Engineer: The starting design is a nanobody against Superinfection exclusion protein.

Target sequence: MSKLRISHHPQVPCKAFHVEVSDLDEAIKVRNILVNYDLFQFENRIKPDYANMTTLEEYDEEEGDWIQWYNEDGLDFDEYLRELHQEGEE

Starting nanobody: QWQLVESGGGLVQAGGSLRLSCTASGFKHRLLGMGWYRQTAGNEREWVAFIWSNGRTNYADSVKGRFTISRDNAKNTVYLQMNSLKPEDTAVYYCAAYRPGSSDDFHWGQGTPVTVSS

Structure prediction before any mutation:
């Protein structure tokens, strides 16, 4: 099973915060937590603004490095989440 | 092999405008984002603007309201529209591309010089 991790940039361009995850459901939960925590910090004046970006990465043994995760249709994590929301709204 | 090609730099009077372009080609994987940094002699590169693959943009405080970053996905090109230019905007402007990896792997263009005269 490939290693997966969330990479979260709370403000562009900054060093990413990484969270290893075991599957897509966990990745979605972690992403939602991180985004909501950024909003909490902003609303409570802990930080002056935020411009976050969250990606899902998988470790590629051939590359010896992390690469962007894609689903079977070639969508990245952000595109995949957008499709899930559109399907859920119908 | 990958390439980042910048254009659009030059000399402009204060209050004027310039539009920088950067075209990406030859990257193995989709880029997570692209943006612009600038550098003056003797200083570290300073972030200016960034656009993520999802279209989200962000700007340094010093350029907010004056600079606009945009992307043309069909041409794999990002633009920086620089309005109301000031002498302190004088710098070499570098295109940057970001992809995931074990380290923060920014890929840099050769730079395009911008001079704003008073």
């Amino acid at each position: 099973m490939s290693k997966l991790r969330i990479s979260h940039h709370p403000q562009v361009p900054c060093k990413a915060f990484h969270v290893e995850v075991s599957d897509l459901d966990e990745a979605i939960k972690v992403r939602n937590i991180l985004v909501n925590y950024d909003l909490f910090q902003f609303e409570n004046r802990i930080k002056p603004d935020y411009a976050n970006m969250t990606t899902l990465e998988e470790y590629d043994e051939e590359e010896g490095d992390w690469i962007q995760w894609y689903n079977e249709d070639g969508l990245d994590f952000d595109e995949y989440l957008r499709e899930l929301h559109q399907e859920g709204e119908e | 092999q990958w390439q980042l090609v910048e254009s659009g730099g030059g000399l402009v009077q204060a209050g004027g405008s310039l539009r920088l372009s950067c075209t990406a080609s030859g990257f193995k994987h989709r880029l997570l984002g692209m943006g612009w940094y600038r550098q003056t002699a003797g200083n570290e590169r300073e972030w200016v603007a960034f656009i993520w693959s999802n279209g989200r943009t962000n700007y340094a405080d010093s350029v907010k309201g004056r600079f606009t970053i945009s992307r043309d996905n069909a041409k794999n090109t990002v633009y920086l529209q620089m309005n109301s230019l000031k002498p302190e905007d004088t710098a070499v402007y570098y295109c940057a591309a970001y992809r995931p990896g074990s380290s923060d792997d920014f890929h840099w263009g050769q730079g395009t010089p911008v001079t704003v005269s008073s």

How does it sit on the target?

Analyst: The structures here are modeled, so every effect on binding is a prediction, not a measurement. Numbering runs sequentially along each chain, without an antibody scheme.

The binder's W47, F50 and W52 gather around V12 in a target loop, and its N58 hydrogen-bonds to that valine's backbone. In CDR3, Y98 rests on target H9 and D104 on target K15. Binder K28, R30 and K64 form salt bridges with target E63, E79 and D49, respectively.

Engineer: That is our baseline. What does the first step, N58F in CDR2, do?

Analyst: It is predicted to be neutral and is not kept. The hydrogen bond to the target's V12 backbone gives way to ring packing against V12 and A51, which may compensate.

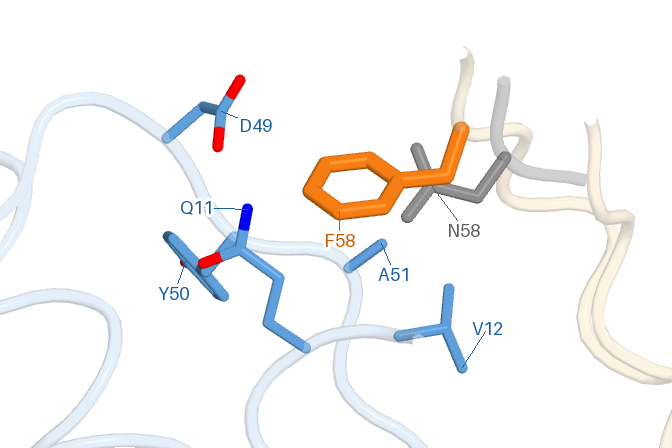
N58F, with the old side chain gray, the new one orange, and target Q11, V12, D49, Y50 and A51 blue. Only one of the repeated predictions is pictured each time, with dashes for its possible hydrogen bonds; the text counts only contacts that most of the models share.

Engineer: And F50N, also in CDR2?

Analyst: Predicted binding is about the same, so the baseline stays. Phenylalanine lies against target V12, whereas asparagine finds no lasting partner. New contacts from binder H29 and P100 to target E63 and I67 may offset the loss.

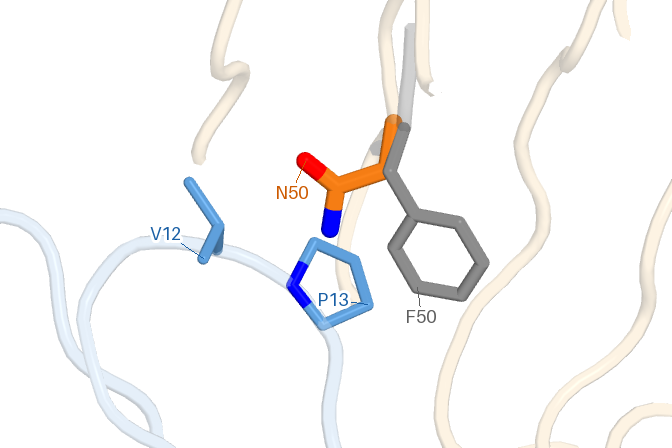
F50N beside target V12 and P13.

Engineer: What about F50Y?

Analyst: That is predicted to diminish binding. Tyrosine adds only a hydroxyl to the ring touching target V12, but the binder can no longer be placed reliably, so the cause is unclear.

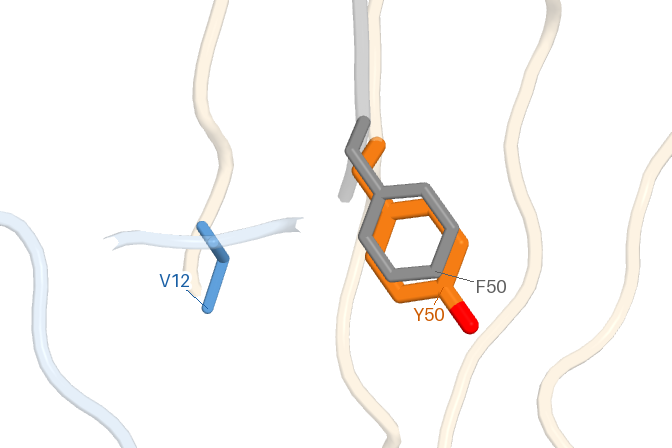
F50Y beside target V12.

Engineer: How does W52L in the same loop fare?

Analyst: Predicted binding is weaker. Tryptophan spans target H9, V12 and M53, and leucine is probably too small to do likewise, though this variant's placement is too uncertain to tell.

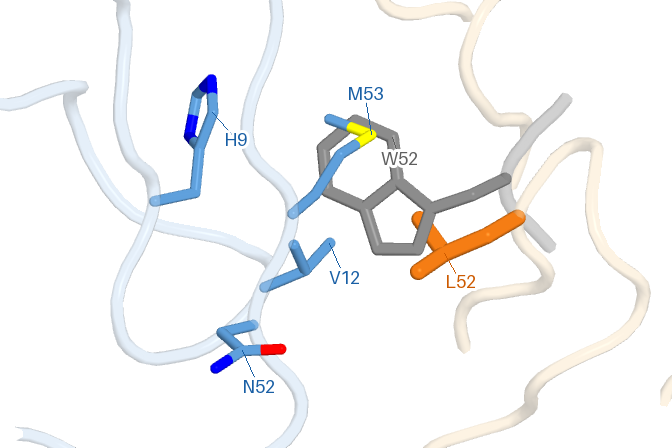
W52L among target H9, V12, N52 and M53.

Engineer: And N58H?

Analyst: It makes little predicted difference and is left behind. Histidine trades the bond to the target's V12 backbone for contact with A51, apparently an even exchange.

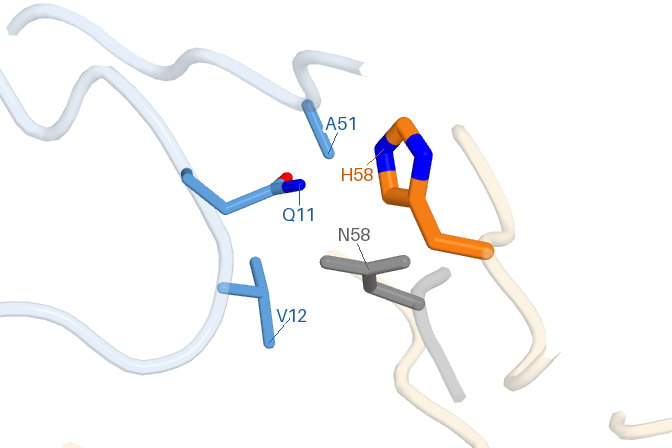
N58H near target Q11, V12 and A51.

Engineer: What happens with D104Y in CDR3?

Analyst: It is predicted to boost binding and joins the baseline. Aspartate lies against target K15, while tyrosine settles on target H9, where its broad ring plausibly suits the flat histidine. Binder H29, R30 and W52 also gain contacts with target E63, Q68 and A51, so the benefit may not be purely local.

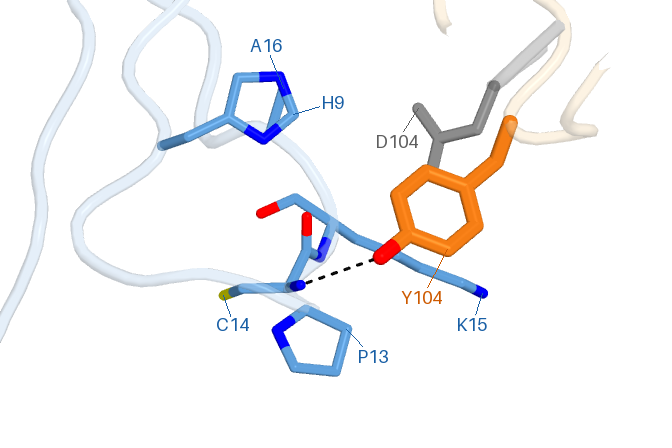
D104Y with target H9 and P13 through A16.

Engineer: Next is L32M, in CDR1.

Analyst: This edit is predicted to be deleterious. Both side chains touch target T55 and Q68, but binder R30 and P100 lose their contacts with Q68, and binder H29 leaves target E63. The longer methionine may unsettle its neighbors.

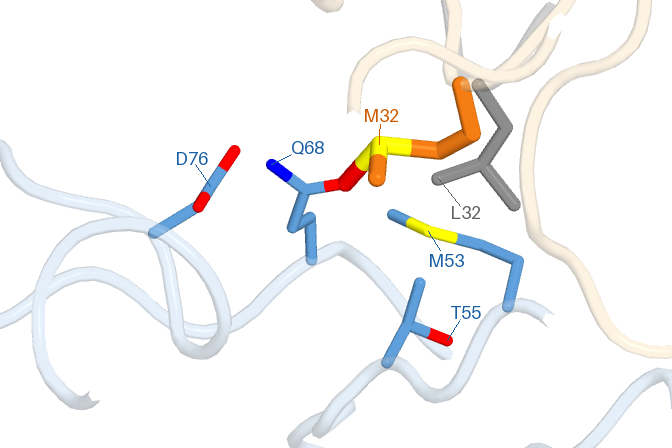
L32M among target M53, T55, Q68 and D76.

Engineer: What does T57V do in CDR2?

Analyst: Predicted binding holds level, and threonine stays. Either residue only grazes target A51, so replacing a hydroxyl with a methyl changes little at the interface.

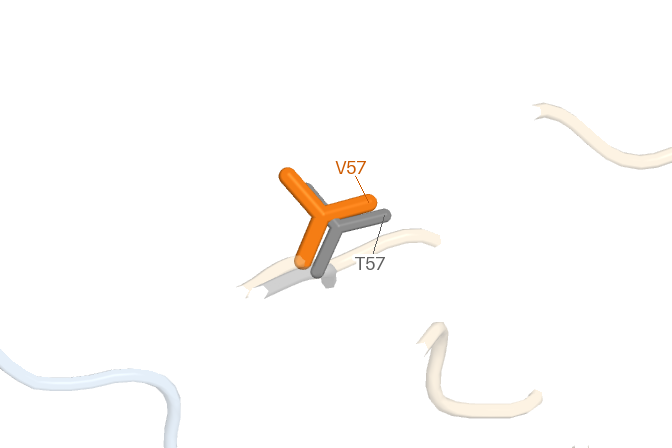
T57V, with no target residue close enough to draw.

Engineer: And F50L?

Analyst: Predicted binding is weaker. Leucine keeps target V12 and adds P13, but binder W52 loses its packing against target V12 and A51. The edit may cost more through that neighbor than it gains directly.

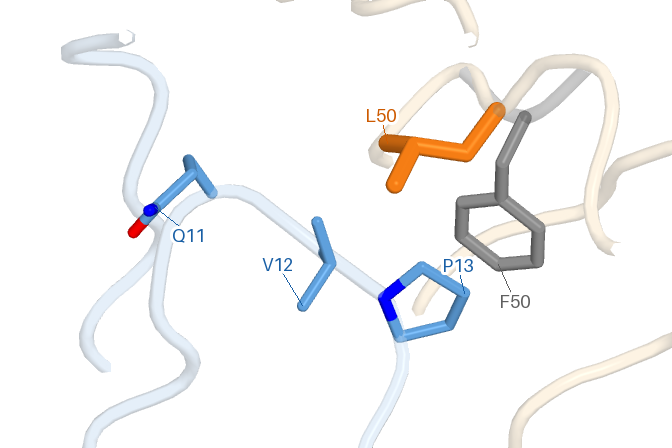
F50L beside target Q11, V12 and P13.

Engineer: How does N58F fare on the baseline carrying Y104?

Analyst: It is predicted to be strongly deleterious. Here asparagine hydrogen-bonds to target Q11 as well as the V12 backbone. Phenylalanine can make neither bond and touches only target A51, while binder W52 loses its bond to that residue's backbone. With more polar contacts to lose, the once neutral swap seems to become costly.

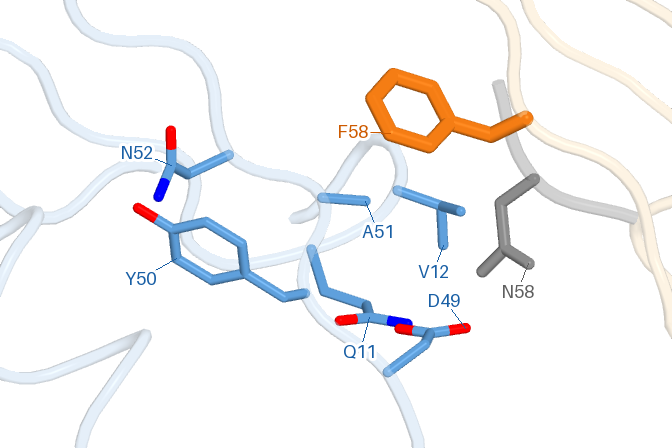
N58F with target Q11, V12 and D49 through N52.

Engineer: What about T57A?

Analyst: Predicted binding is stronger, so A57 is carried forward. Like threonine, alanine merely brushes target A51, which does not explain the gain. Binder N58 exchanges its bond to the target's V12 backbone for one to D49, and binder G101 bonds to target R5. Perhaps dropping the branched side chain that threonine and valine share lets CDR2 settle differently.

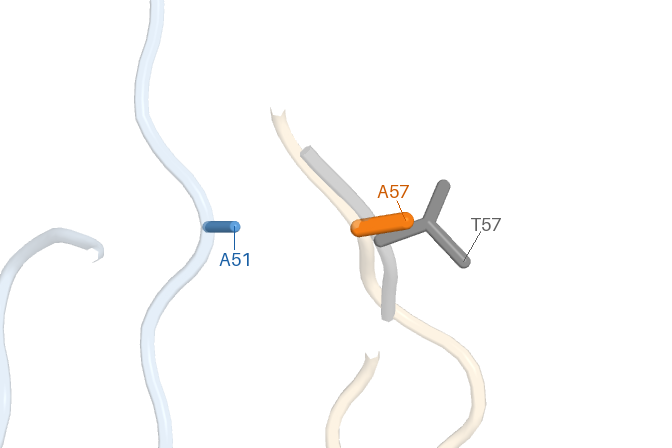
T57A near target A51.

Engineer: The next step is F50V.

Analyst: That is predicted to diminish binding sharply. Valine touches target P13 instead of V12. Binder W52 again comes away from target V12 and A51, and binder N58 loses its bond to target Q11. As with leucine, the harm may pass through the neighbors.

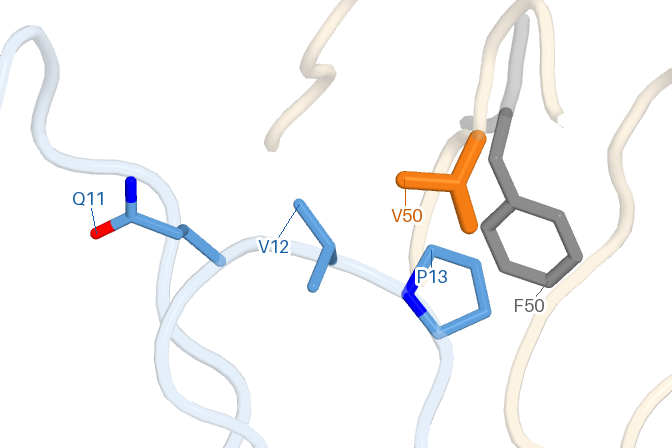
F50V beside target Q11, V12 and P13.

Engineer: And N58H on the present baseline?

Analyst: Predicted binding is far weaker. Asparagine now bridges target Q11 and D49 with hydrogen bonds, while histidine just leans on target A51. Its ring is polar but apparently cannot match the amide's geometry.

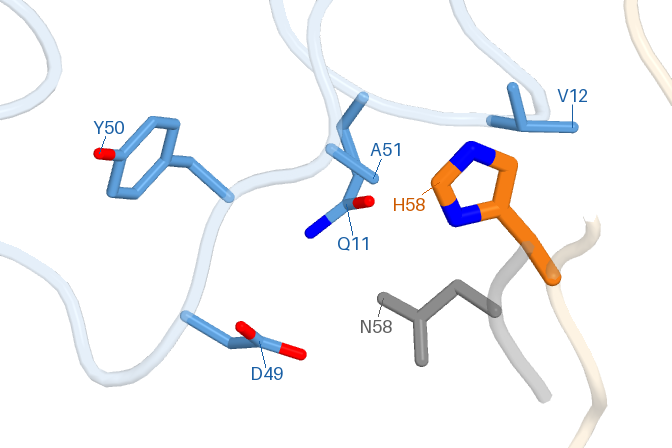
N58H with target Q11, V12, D49, Y50 and A51.

Engineer: What does R56N do in CDR2?

Analyst: It is predicted to be beneficial and enters the baseline. Both residues touch target A51 and hydrogen-bond to target N52 and its backbone, so local contacts leave the gain unexplained. Asparagine may do the same job with less flexibility to give up. Farther away, binder R30 gains a salt bridge to target D78.

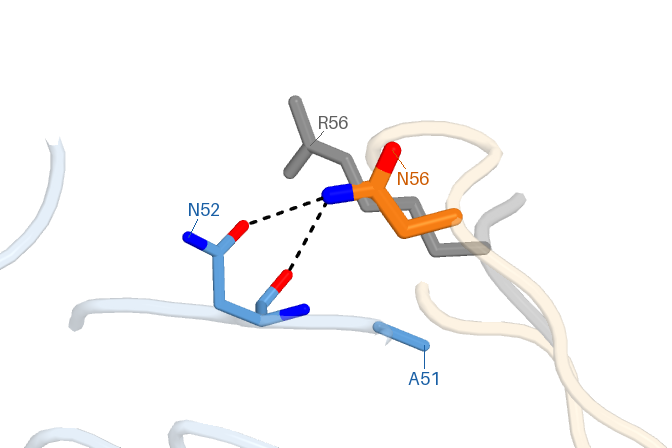
R56N beside target A51 and N52.

Engineer: How about N54H, nearby?

Analyst: Predicted binding is weaker. Histidine preserves the contacts with the target's N52 backbone and M53, and also reaches D78. However, binder R30 loses its salt bridge to that aspartate, so the larger ring may compete for it.

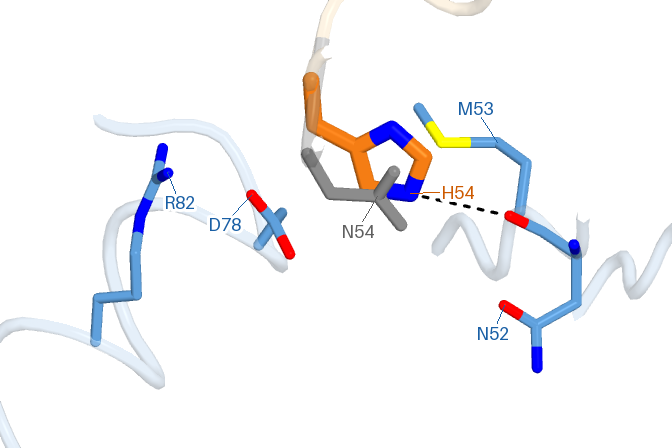
N54H among target N52, M53, D78 and R82.

Engineer: And N56Y?

Analyst: It is predicted to be deleterious. Tyrosine lies against target A51 and N52 but forms neither of asparagine's hydrogen bonds, and packing seems a poor substitute. Binder R30 also loses salt bridges to target D76 and D78.

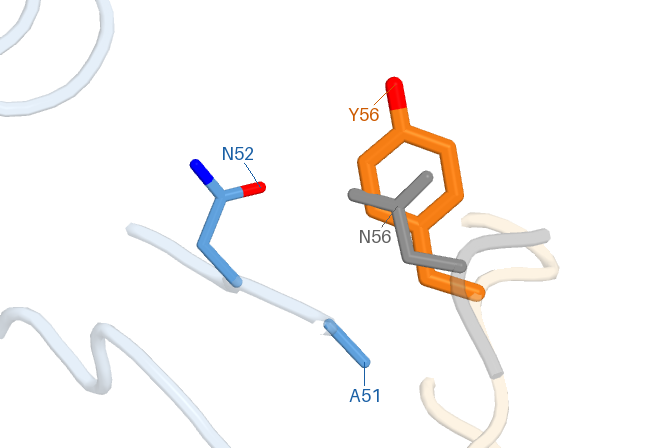
N56Y beside target A51 and N52.

Engineer: What happens with Y98K in CDR3?

Analyst: Predicted binding is essentially unchanged, and tyrosine stays. It both touches and hydrogen-bonds to target H9, which lysine hardly reaches. New contacts from binder H29 and S102 may make up the difference.

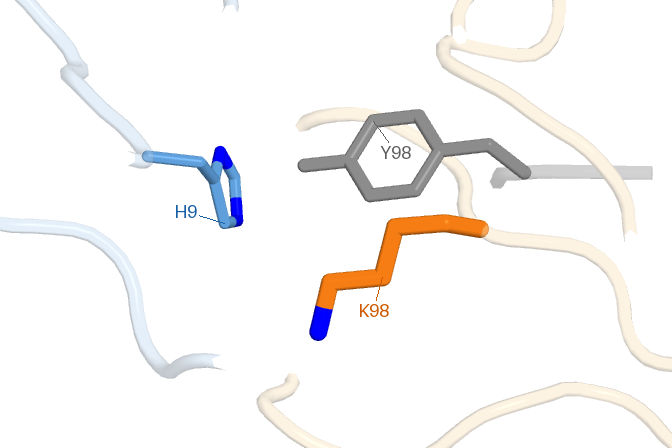
Y98K beside target H9.

Engineer: And N56S?

Analyst: The edit is predicted to diminish binding. Serine retains contact with target A51 but seems too short for the hydrogen bonds to target N52. Binder R30 again loses its bridge to target D78.

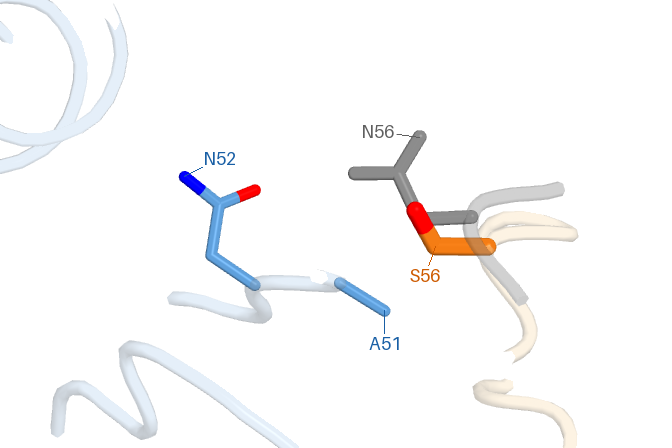
N56S beside target A51 and N52.

Engineer: Which design is best overall?

Analyst: The one carrying D104Y, T57A and R56N. Its predicted binding is far stronger than the starting design's, and its interface is modeled with confidence.

Final sequence: QWQLVESGGGLVQAGGSLRLSCTASGFKHRLLGMGWYRQTAGNEREWVAFIWSNGNANYADSVKGRFTISRDNAKNTVYLQMNSLKPEDTAVYYCAAYRPGSSYDFHWGQGTPVTVSS

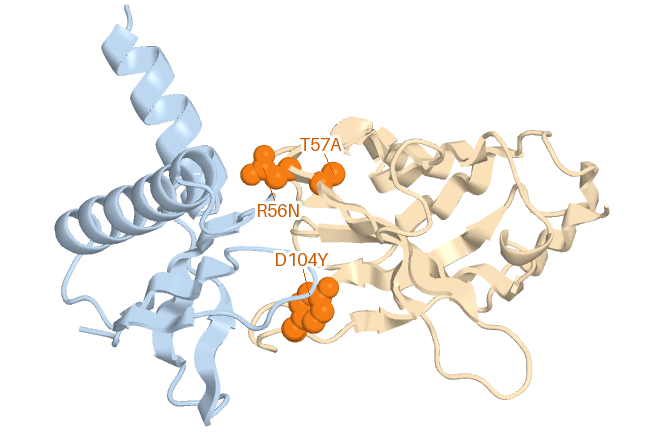
The final complex, with the target pale blue, the binder pale orange and the changed side chains as orange spheres.

Engineer: So what does this target want from a binder?

Analyst: The predictions favor an aromatic core bordered by compact polar side chains. Binder W47, F50 and W52 surround target V12, while binder Y104 covers target H9 and P13 through K15. Asparagines suit binder positions 54 and 56, bonding to target N52, and position 58, bonding to target Q11 and D49. Alanine is preferred at 57. In the final model, binder R30 pairs with the target's acidic D76, D78 and E79, and binder K64 with target D49, though no edit tests either directly.

In the binder, the predictions disfavor leucine at 52, methionine at 32, histidine at 54, and tyrosine or serine at 56. Tyrosine, leucine and valine fare poorly at 50, although asparagine is tolerated there in the starting design, as lysine is later at 98. Rings at 58 are best avoided once its asparagine bonds to target Q11: an edit predicted to be neutral on one baseline can be very costly on another.